# Side-chain swaps in a nanobody modelled against a DUF982 protein

The target was a DUF982 domain-containing protein from a Neorhizobium species, and the sequence used may represent one domain of it. The site lay mainly on two helical stretches that mix nonpolar and charged side chains.

Target sequence: MDNPKVATVKVRLPGEGAYRELTSIVDLADALMKEWPFEGSSPARYRARVKCLDAMNGLCGPEDARTAFIAACREAGIDFVSGWSVCLKRRSEF

Starting binder, a 122-residue nanobody (VHH): QVQLVESGGGLVQAGASLRLSCAASGSIASAGLGVTGWYRQAPGKQRELVAAIHSGGDEPNYADSVKGRFTISRDRAKNMVYLQMNSLKPEDTAVYYCNFVWYSKSKFEDSWGQGTQVTVSS

A model of the two together, with the target as the first chain:
Amino acid sequence: MDNPKVATVKVRLPGEGAYRELTSIVDLADALMKEWPFEGSSPARYRARVKCLDAMNGLCGPEDARTAFIAACREAGIDFVSGWSVCLKRRSEF
Amino acid sequence: QVQLVESGGGLVQAGASLRLSCAASGSIASAGLGVTGWYRQAPGKQRELVAAIHSGGDEPNYADSVKGRFTISRDRAKNMVYLQMNSLKPEDTAVYYCNFVWYSKSKFEDSWGQGTQVTVSS
């Protein structure tokens, strides 16, 4: 099976000393299903897991899964950085 | 390993109904959350998604061409997924496959059934 790429999300799970870069559906799924630090069901975690499966099946785009993953991090209070944007501005020379 | 066996295909008249079944066996209990899909392939065409349902039983997905006519459902106790096909058209003629995708051991895995033929005569 292909492993679709996503725009980078950096996360710092409880007990880890540094941010980890997540760049693919498998990376998101590893965090959600194998390494998630909290017990119990949460709506945003469940939805993110579903979106990862959907992306692997071609039922949604990979960025839909990334969006759901970020929502799961917010719900859980997990540290993350997702502010990748390309701002191309012309600068005046000084 | 997960094994899938389709059944319920056959030859029917246009306007009839059929119910396809997908029986799952093997290591399905360890899969946790997965998705079962029905796909079809007509002669000379690419395989296309028909319907999908998650093991959690959430909102099913359908191809536009079958919405309102086909219903996907499951029986958790029997590890069965069904495709109820109503108002069949000659255009629905294809080999129908079930597929299961799940996450295990840091990867996504899939399994496919052998397929069951559905033929709809006009």

Residues are numbered sequentially along each chain, not by an antibody scheme. The helical stretches covered target I25 to M33 and Y46 to N57, with target M1 and L59 contributing from loops. All structures and binding outcomes described here were predicted computationally, and none was measured. In each trial, a script swapped one or more binder residues in the best design so far, called the reference.

## Contacts across the three CDR loops

Trial 1 combined L33→Y and V35→R in CDR1 with H54→N and D58→G in CDR2. Binder L33 had rested on target Y46, R49, V50 and L53, while V35 grazed target L53 and N57. Binder H54 had touched target V50 and hydrogen-bonded to target D54, and binder D58 had hydrogen-bonded to target Y46. The variant was predicted to bind far worse. It had no reliable pose, and no single swap could be blamed.

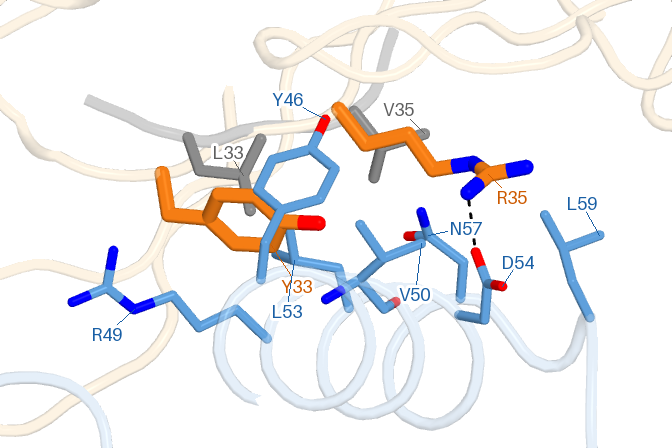
Binder L33→Y and V35→R near target Y46, R49, V50 and L53, with old side chains gray, new ones orange and target residues blue. In every panel, a dashed line is a polar contact in that particular model; the text goes by what most predictions agree on, which may be fewer bonds.

Trial 2 made the CDR3 swap Y103→A. The tyrosine had lain against target A29, D30 and M33 and hydrogen-bonded to D30. The modelled interaction became much weaker, and the binder could not be placed with confidence. A methyl group presumably could not cover the helix surface that the ring had occupied.

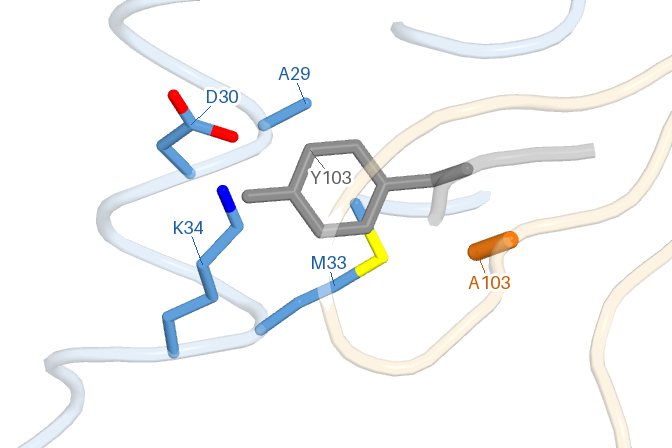
Binder Y103→A beside target A29, D30, M33 and K34.

In trial 3, V101→L lengthened a CDR3 side chain that touched target M1 and N57. This was expected to help, and the variant became the reference. Leucine kept those contacts and also reached target M56, suggesting that its extra carbon buried more nonpolar surface.

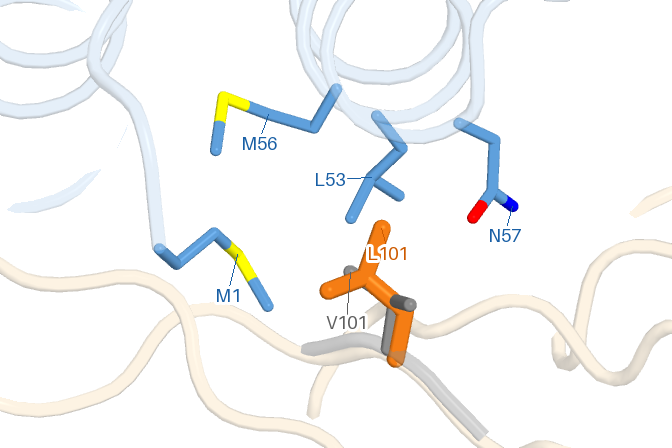
Binder V101→L among target M1, L53, M56 and N57.

Trial 4 tested L33→F, where the leucine had contacted target Y46, R49 and L53. Predicted binding was about the same, so leucine stayed. The ring added target M33 and V50, and binder V35 settled against target L53, but binder Y39 lost a hydrogen bond to target N57. The gains and the loss may have offset each other.

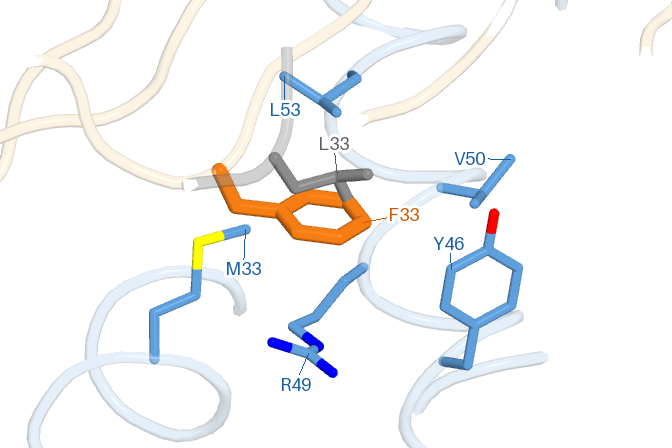
Binder L33→F with target M33, Y46, R49, V50 and L53.

Trial 5 introduced H54→L, replacing the histidine that touched target V50 and hydrogen-bonded to target D54. The swap was predicted to be very harmful. Leucine packed against target V50 and L53, and binder L33 gained target M33, but the hydrogen bond was gone. Leaving the aspartate without its polar partner probably cost more than the added packing returned.

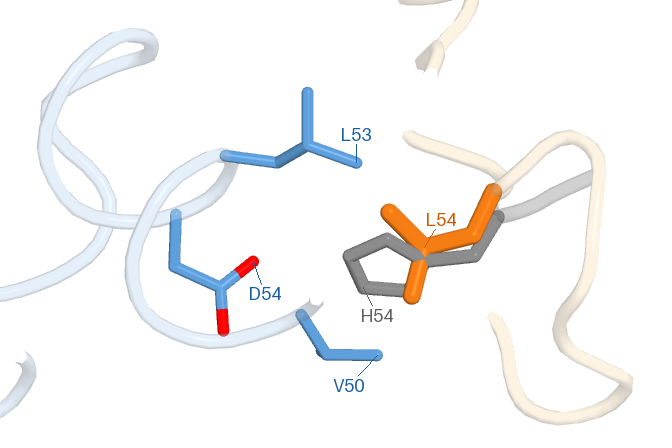
Binder H54→L next to target V50, L53 and D54.

In trial 6, S106→Y replaced a CDR3 serine that was hydrogen-bonded to target D30 and K34. The model indicated much weaker binding. Tyrosine leaned on the same residues without bonding to either. Its bulk may have been a poor fit for this charged edge of the site.

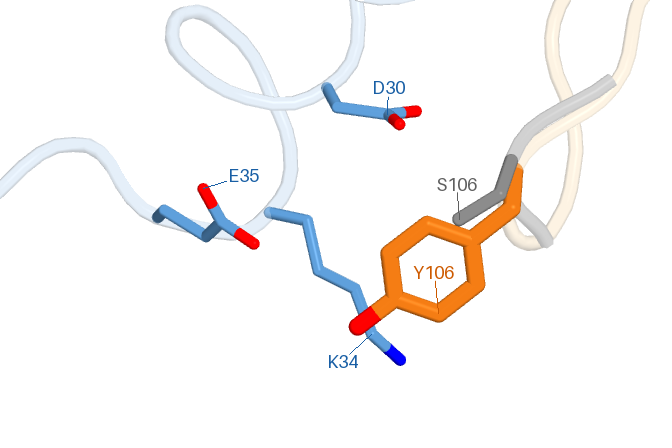
Binder S106→Y facing target D30, K34 and E35.

## CDR3 and the surface around target M56

Trial 7 brought together A52→L, L101→F, Y103→T and E109→G. Binder A52 and E109 had only brushed target L59 and M1, respectively. Binder L101 had contacted target M1, M56 and N57, and Y103 had covered target A29 and M33 while bonding to D30. The set was expected to hurt greatly and gave no dependable pose. Losing the ring at 103 was a plausible contributor, given trial 2, but was not isolated.

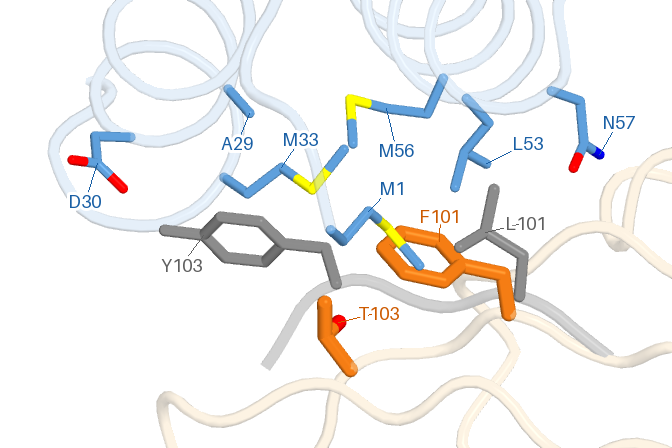
Binder L101→F and Y103→T, laid onto the reference pose, with target M1, A29, D30, M33, M56 and N57.

Trial 8 comprised G56→M, N61→D, L101→F and F108→Y. Binder G56 had skimmed target Y46, N61 had touched target L59, and L101 had lain beside target M56. Binder F108 had sat among target I25, V26, A29, L53 and M56. Predicted binding fell sharply, with no trustworthy placement. A hydroxyl in the nonpolar pocket or crowding at 101 could have contributed, although the swaps could not be separated.

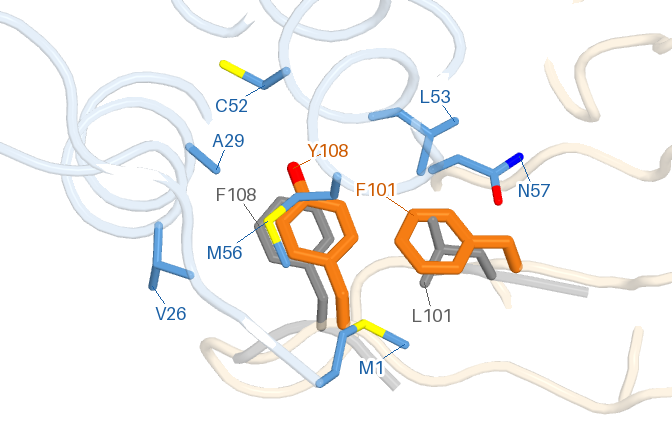
Binder F108→Y and L101→F near target M1, V26, A29, C52, L53 and M56.

Trial 9 made L101→P alone, at the residue contacting target M1, M56 and N57. The modelled interaction was far weaker, and its geometry was uncertain. Proline has less reach, lacks a backbone NH and restricts the chain, so it may have disturbed CDR3 as well as the local packing.

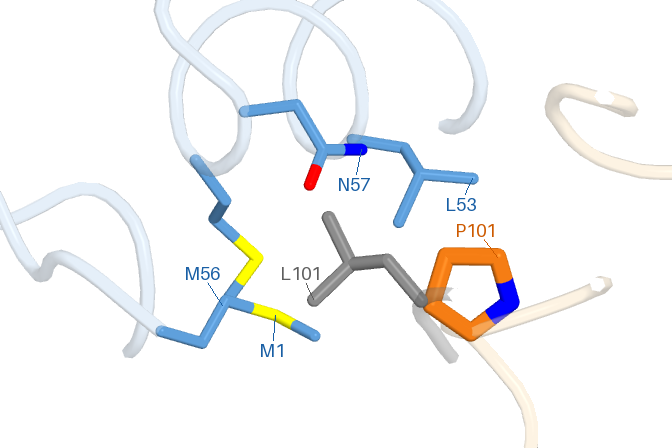
Binder L101→P with target M1, L53, M56 and N57.

Trial 10 joined I28→T and G32→P with L101→V and Y103→L. Neither CDR1 residue had made a lasting target contact, whereas binder L101 had reached target M56 and Y103 had engaged target A29, D30 and M33. This variant was predicted to bind much worse and yielded no convincing pose. It undid trial 3, removed the ring at 103 and stiffened CDR1, and the share of each remained unknown.

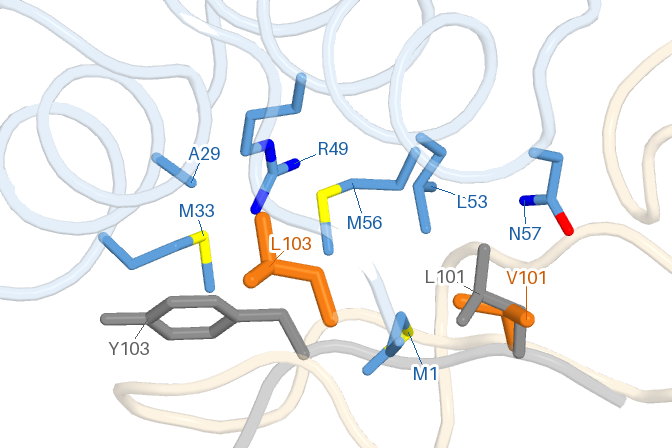
Binder Y103→L and L101→V near target M1, A29, M33, L53, M56 and N57.

Trial 11 applied N61→S, F108→L, E109→L and D110→N. Binder N61 had contacted target L59, F108 had filled the pocket between target I25, V26, A29, L53 and M56, and D110 and, faintly, E109 had touched target M1. The combination was predicted to be strongly harmful. The pose shifted, leaving binder L108 on target M56 alone, N110 just touching target N57, and S61 and L109 without steady partners. Binder N99 gained a hydrogen bond to target N57, but binder L101 left target M1 and S106 lost its bond to target D30. The smaller side chain at 108 may have loosened the loop, though it was not tested alone.

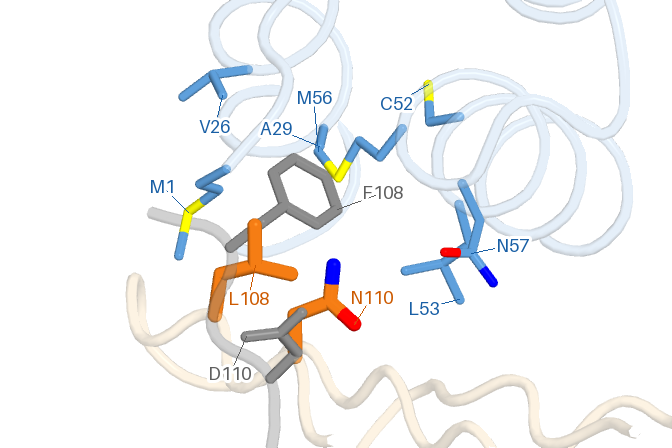
Binder F108→L and D110→N with target M1, V26, A29, L53, M56 and N57.

In trial 12, L101→S put a small polar group in place of the leucine lying on target M1, M56 and N57. The modelled interaction got weaker. Serine retained target M1 and hydrogen-bonded to N57 but no longer reached M56. Binder Y39 lost its own bond to target N57, while binder V35 and A52 gained packing on target L53 and L59, respectively. Nonpolar reach apparently mattered more at 101 than a hydrogen bond.

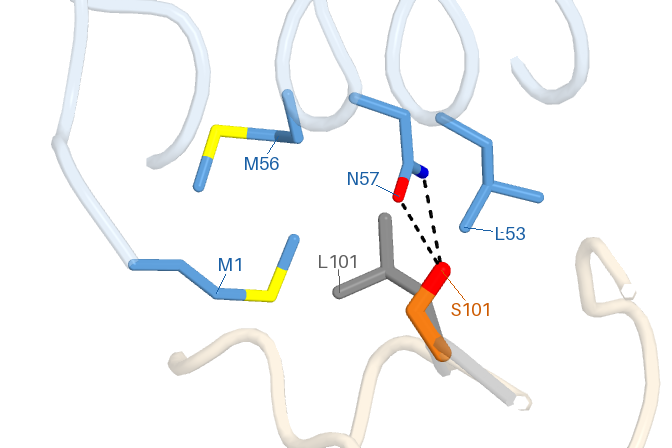
Binder L101→S beside target M1, L53, M56 and N57.

Trial 13 repeated Y103→A, now with leucine at 101, removing the contacts with target A29 and M33 and the bond to D30. Binding was again predicted to be far worse, with no credible pose. The improved packing at 101 evidently could not compensate.

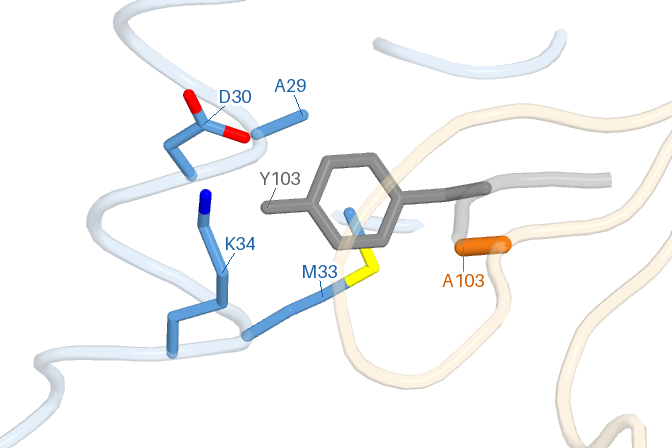
Binder Y103→A near target A29, D30, M33 and K34.

## The helix from target Y46 to N57 and its neighbours

Trial 14 tested H54→Y, at the histidine that met target V50 and bonded to target D54. The variant was predicted to bind better and became the reference. Tyrosine kept the hydrogen bond and packed against target V50, L53 and D54. Binder L33 and V35 gained target M33 and L53, respectively, although binder Y39 lost its bond to target N57. Leucine at 54 had also reached target L53, so the advantage probably lay in pairing that coverage with a hydrogen bond.

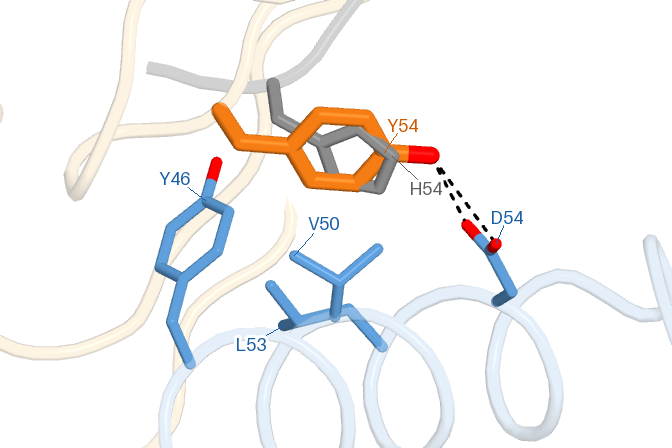
Binder H54→Y with target Y46, V50, L53 and D54.

Trial 15 made G34→A in CDR1, where the glycine only grazed target L53. The modelled interaction got stronger, and the swap was carried forward. Alanine touched the same residue just as lightly, so the contacts did not explain the gain. A less flexible backbone was one possibility.

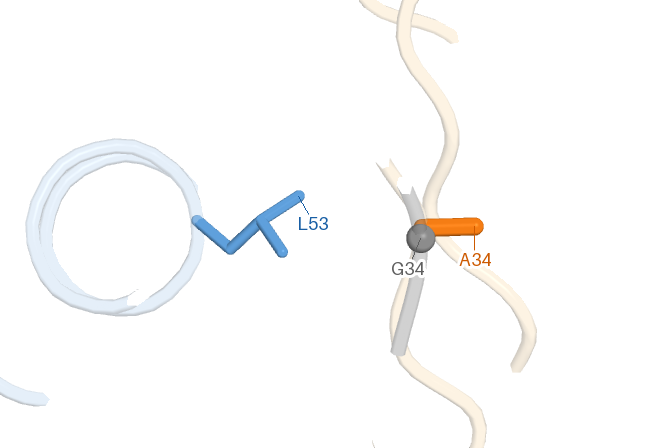
Binder G34→A next to target L53.

Trial 16 combined A31→S, G56→E, G57→Y and Y103→F. Binder A31 had lacked a steady contact, both glycines had skimmed target Y46, and Y103 had covered target A29, D30 and M33 while bonding to D30. Together the swaps were predicted to be helpful, and all entered the reference.

Binder E56 formed a salt bridge with target R49, and binder E56 and Y57 both packed against target Y46. The unchanged binder E59 now touched and hydrogen-bonded to target Y46 and paired with target R47. Binder S31 brushed target M33, and F103 kept the ring's packing without the hydrogen bond. Binder Y54 lost its packing on target D54, L101 its contact with target N57, and S106 its bond to target K34. Acidic groups near the arginines offered a plausible explanation, but no swap could be credited individually.

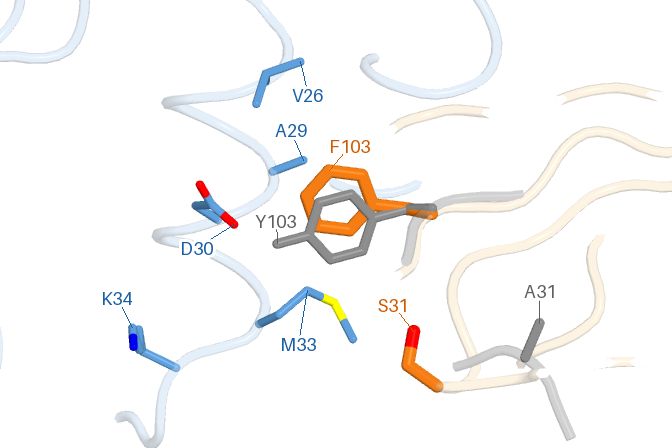
Binder Y103→F and A31→S with target V26, A29, D30, M33 and K34.

## Around target Y46 and D30

In trial 17, Y57→K replaced the CDR2 ring resting on target Y46. Predicted binding was essentially unchanged, and tyrosine was retained. Lysine made the same contact, probably through its hydrocarbon stem, so an aromatic group seemed unnecessary there.

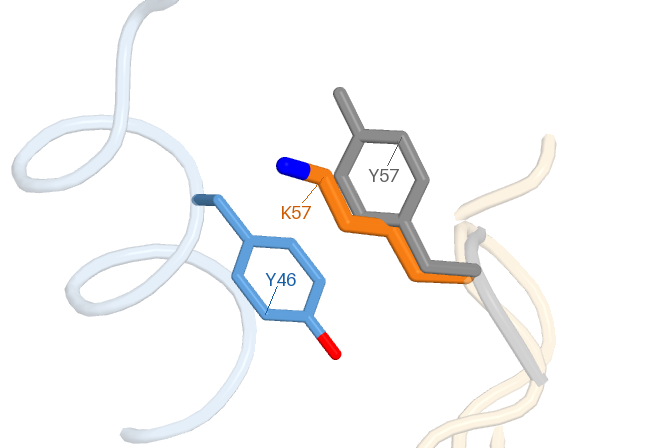
Binder Y57→K beside target Y46.

Trial 18 made S106→G, removing a serine that was hydrogen-bonded to target D30. The swap was predicted to be harmless but no improvement, and it was not kept. Glycine lightly touched target V26 and D30, and binder Y54 regained packing on target D54. This suggested that the penalty in trial 6 owed more to bulk than to lost hydrogen bonds, although the reference had changed in between.

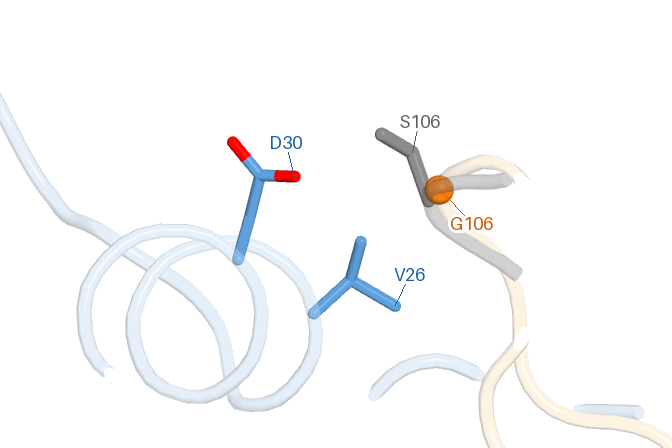
Binder S106→G near target V26 and D30.

Trial 19 tested E59→D, shortening the glutamate that touched and bonded to target Y46 and paired with target R47. The modelled interaction stayed about level, so glutamate remained. Aspartate preserved the contacts with target Y46 but lost the salt bridge, which therefore appeared to contribute little.

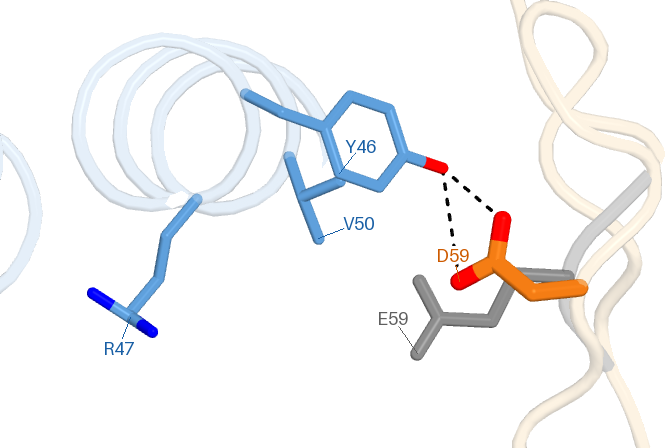
Binder E59→D with target Y46, R47 and V50.

## The resulting interface

The best design was the trial 16 variant, carrying A31→S, G34→A, H54→Y, G56→E, G57→Y, V101→L and Y103→F. It was predicted to bind far better than the start, and its interface was modelled with confidence.

Final binder sequence: QVQLVESGGGLVQAGASLRLSCAASGSIASSGLAVTGWYRQAPGKQRELVAAIYSEYDEPNYADSVKGRFTISRDRAKNMVYLQMNSLKPEDTAVYYCNFLWFSKSKFEDSWGQGTQVTVSS

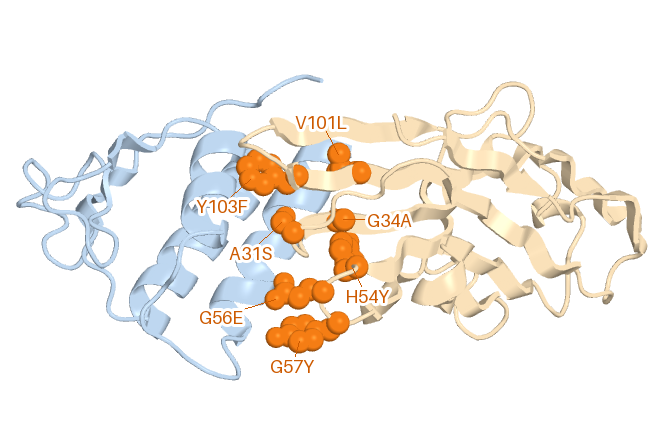
The whole final complex, with the target pale blue, the binder pale orange and side chains that differ from the start as orange spheres.

The predictions favored a nonpolar core built on CDR3. Binder 101 did best as leucine, reaching target M1, L53 and M56. Binder 103 suited an aromatic ring over target A29, D30 and M33, and the best design lacked its hydroxyl. Binder F108 lay among target M1, I25, V26, A29 and M56, and variants altering it fared poorly, though always alongside other swaps.

Along the other helix, the predictions favored tyrosine at binder 54, covering target V50 and L53 while bonding to target D54. Leucine or phenylalanine served at binder 33, and alanine was preferred to glycine at 34. Binder E56 complemented target R49, although its separate value was untested. Next to target Y46, binder 57 accepted tyrosine or lysine, and 59 accepted either acidic residue. Binder 106 was best kept small.

The choices to avoid, according to the predictions, were alanine at binder 103, proline or serine at 101, a purely nonpolar side chain such as leucine at 54, and a bulky ring at 106.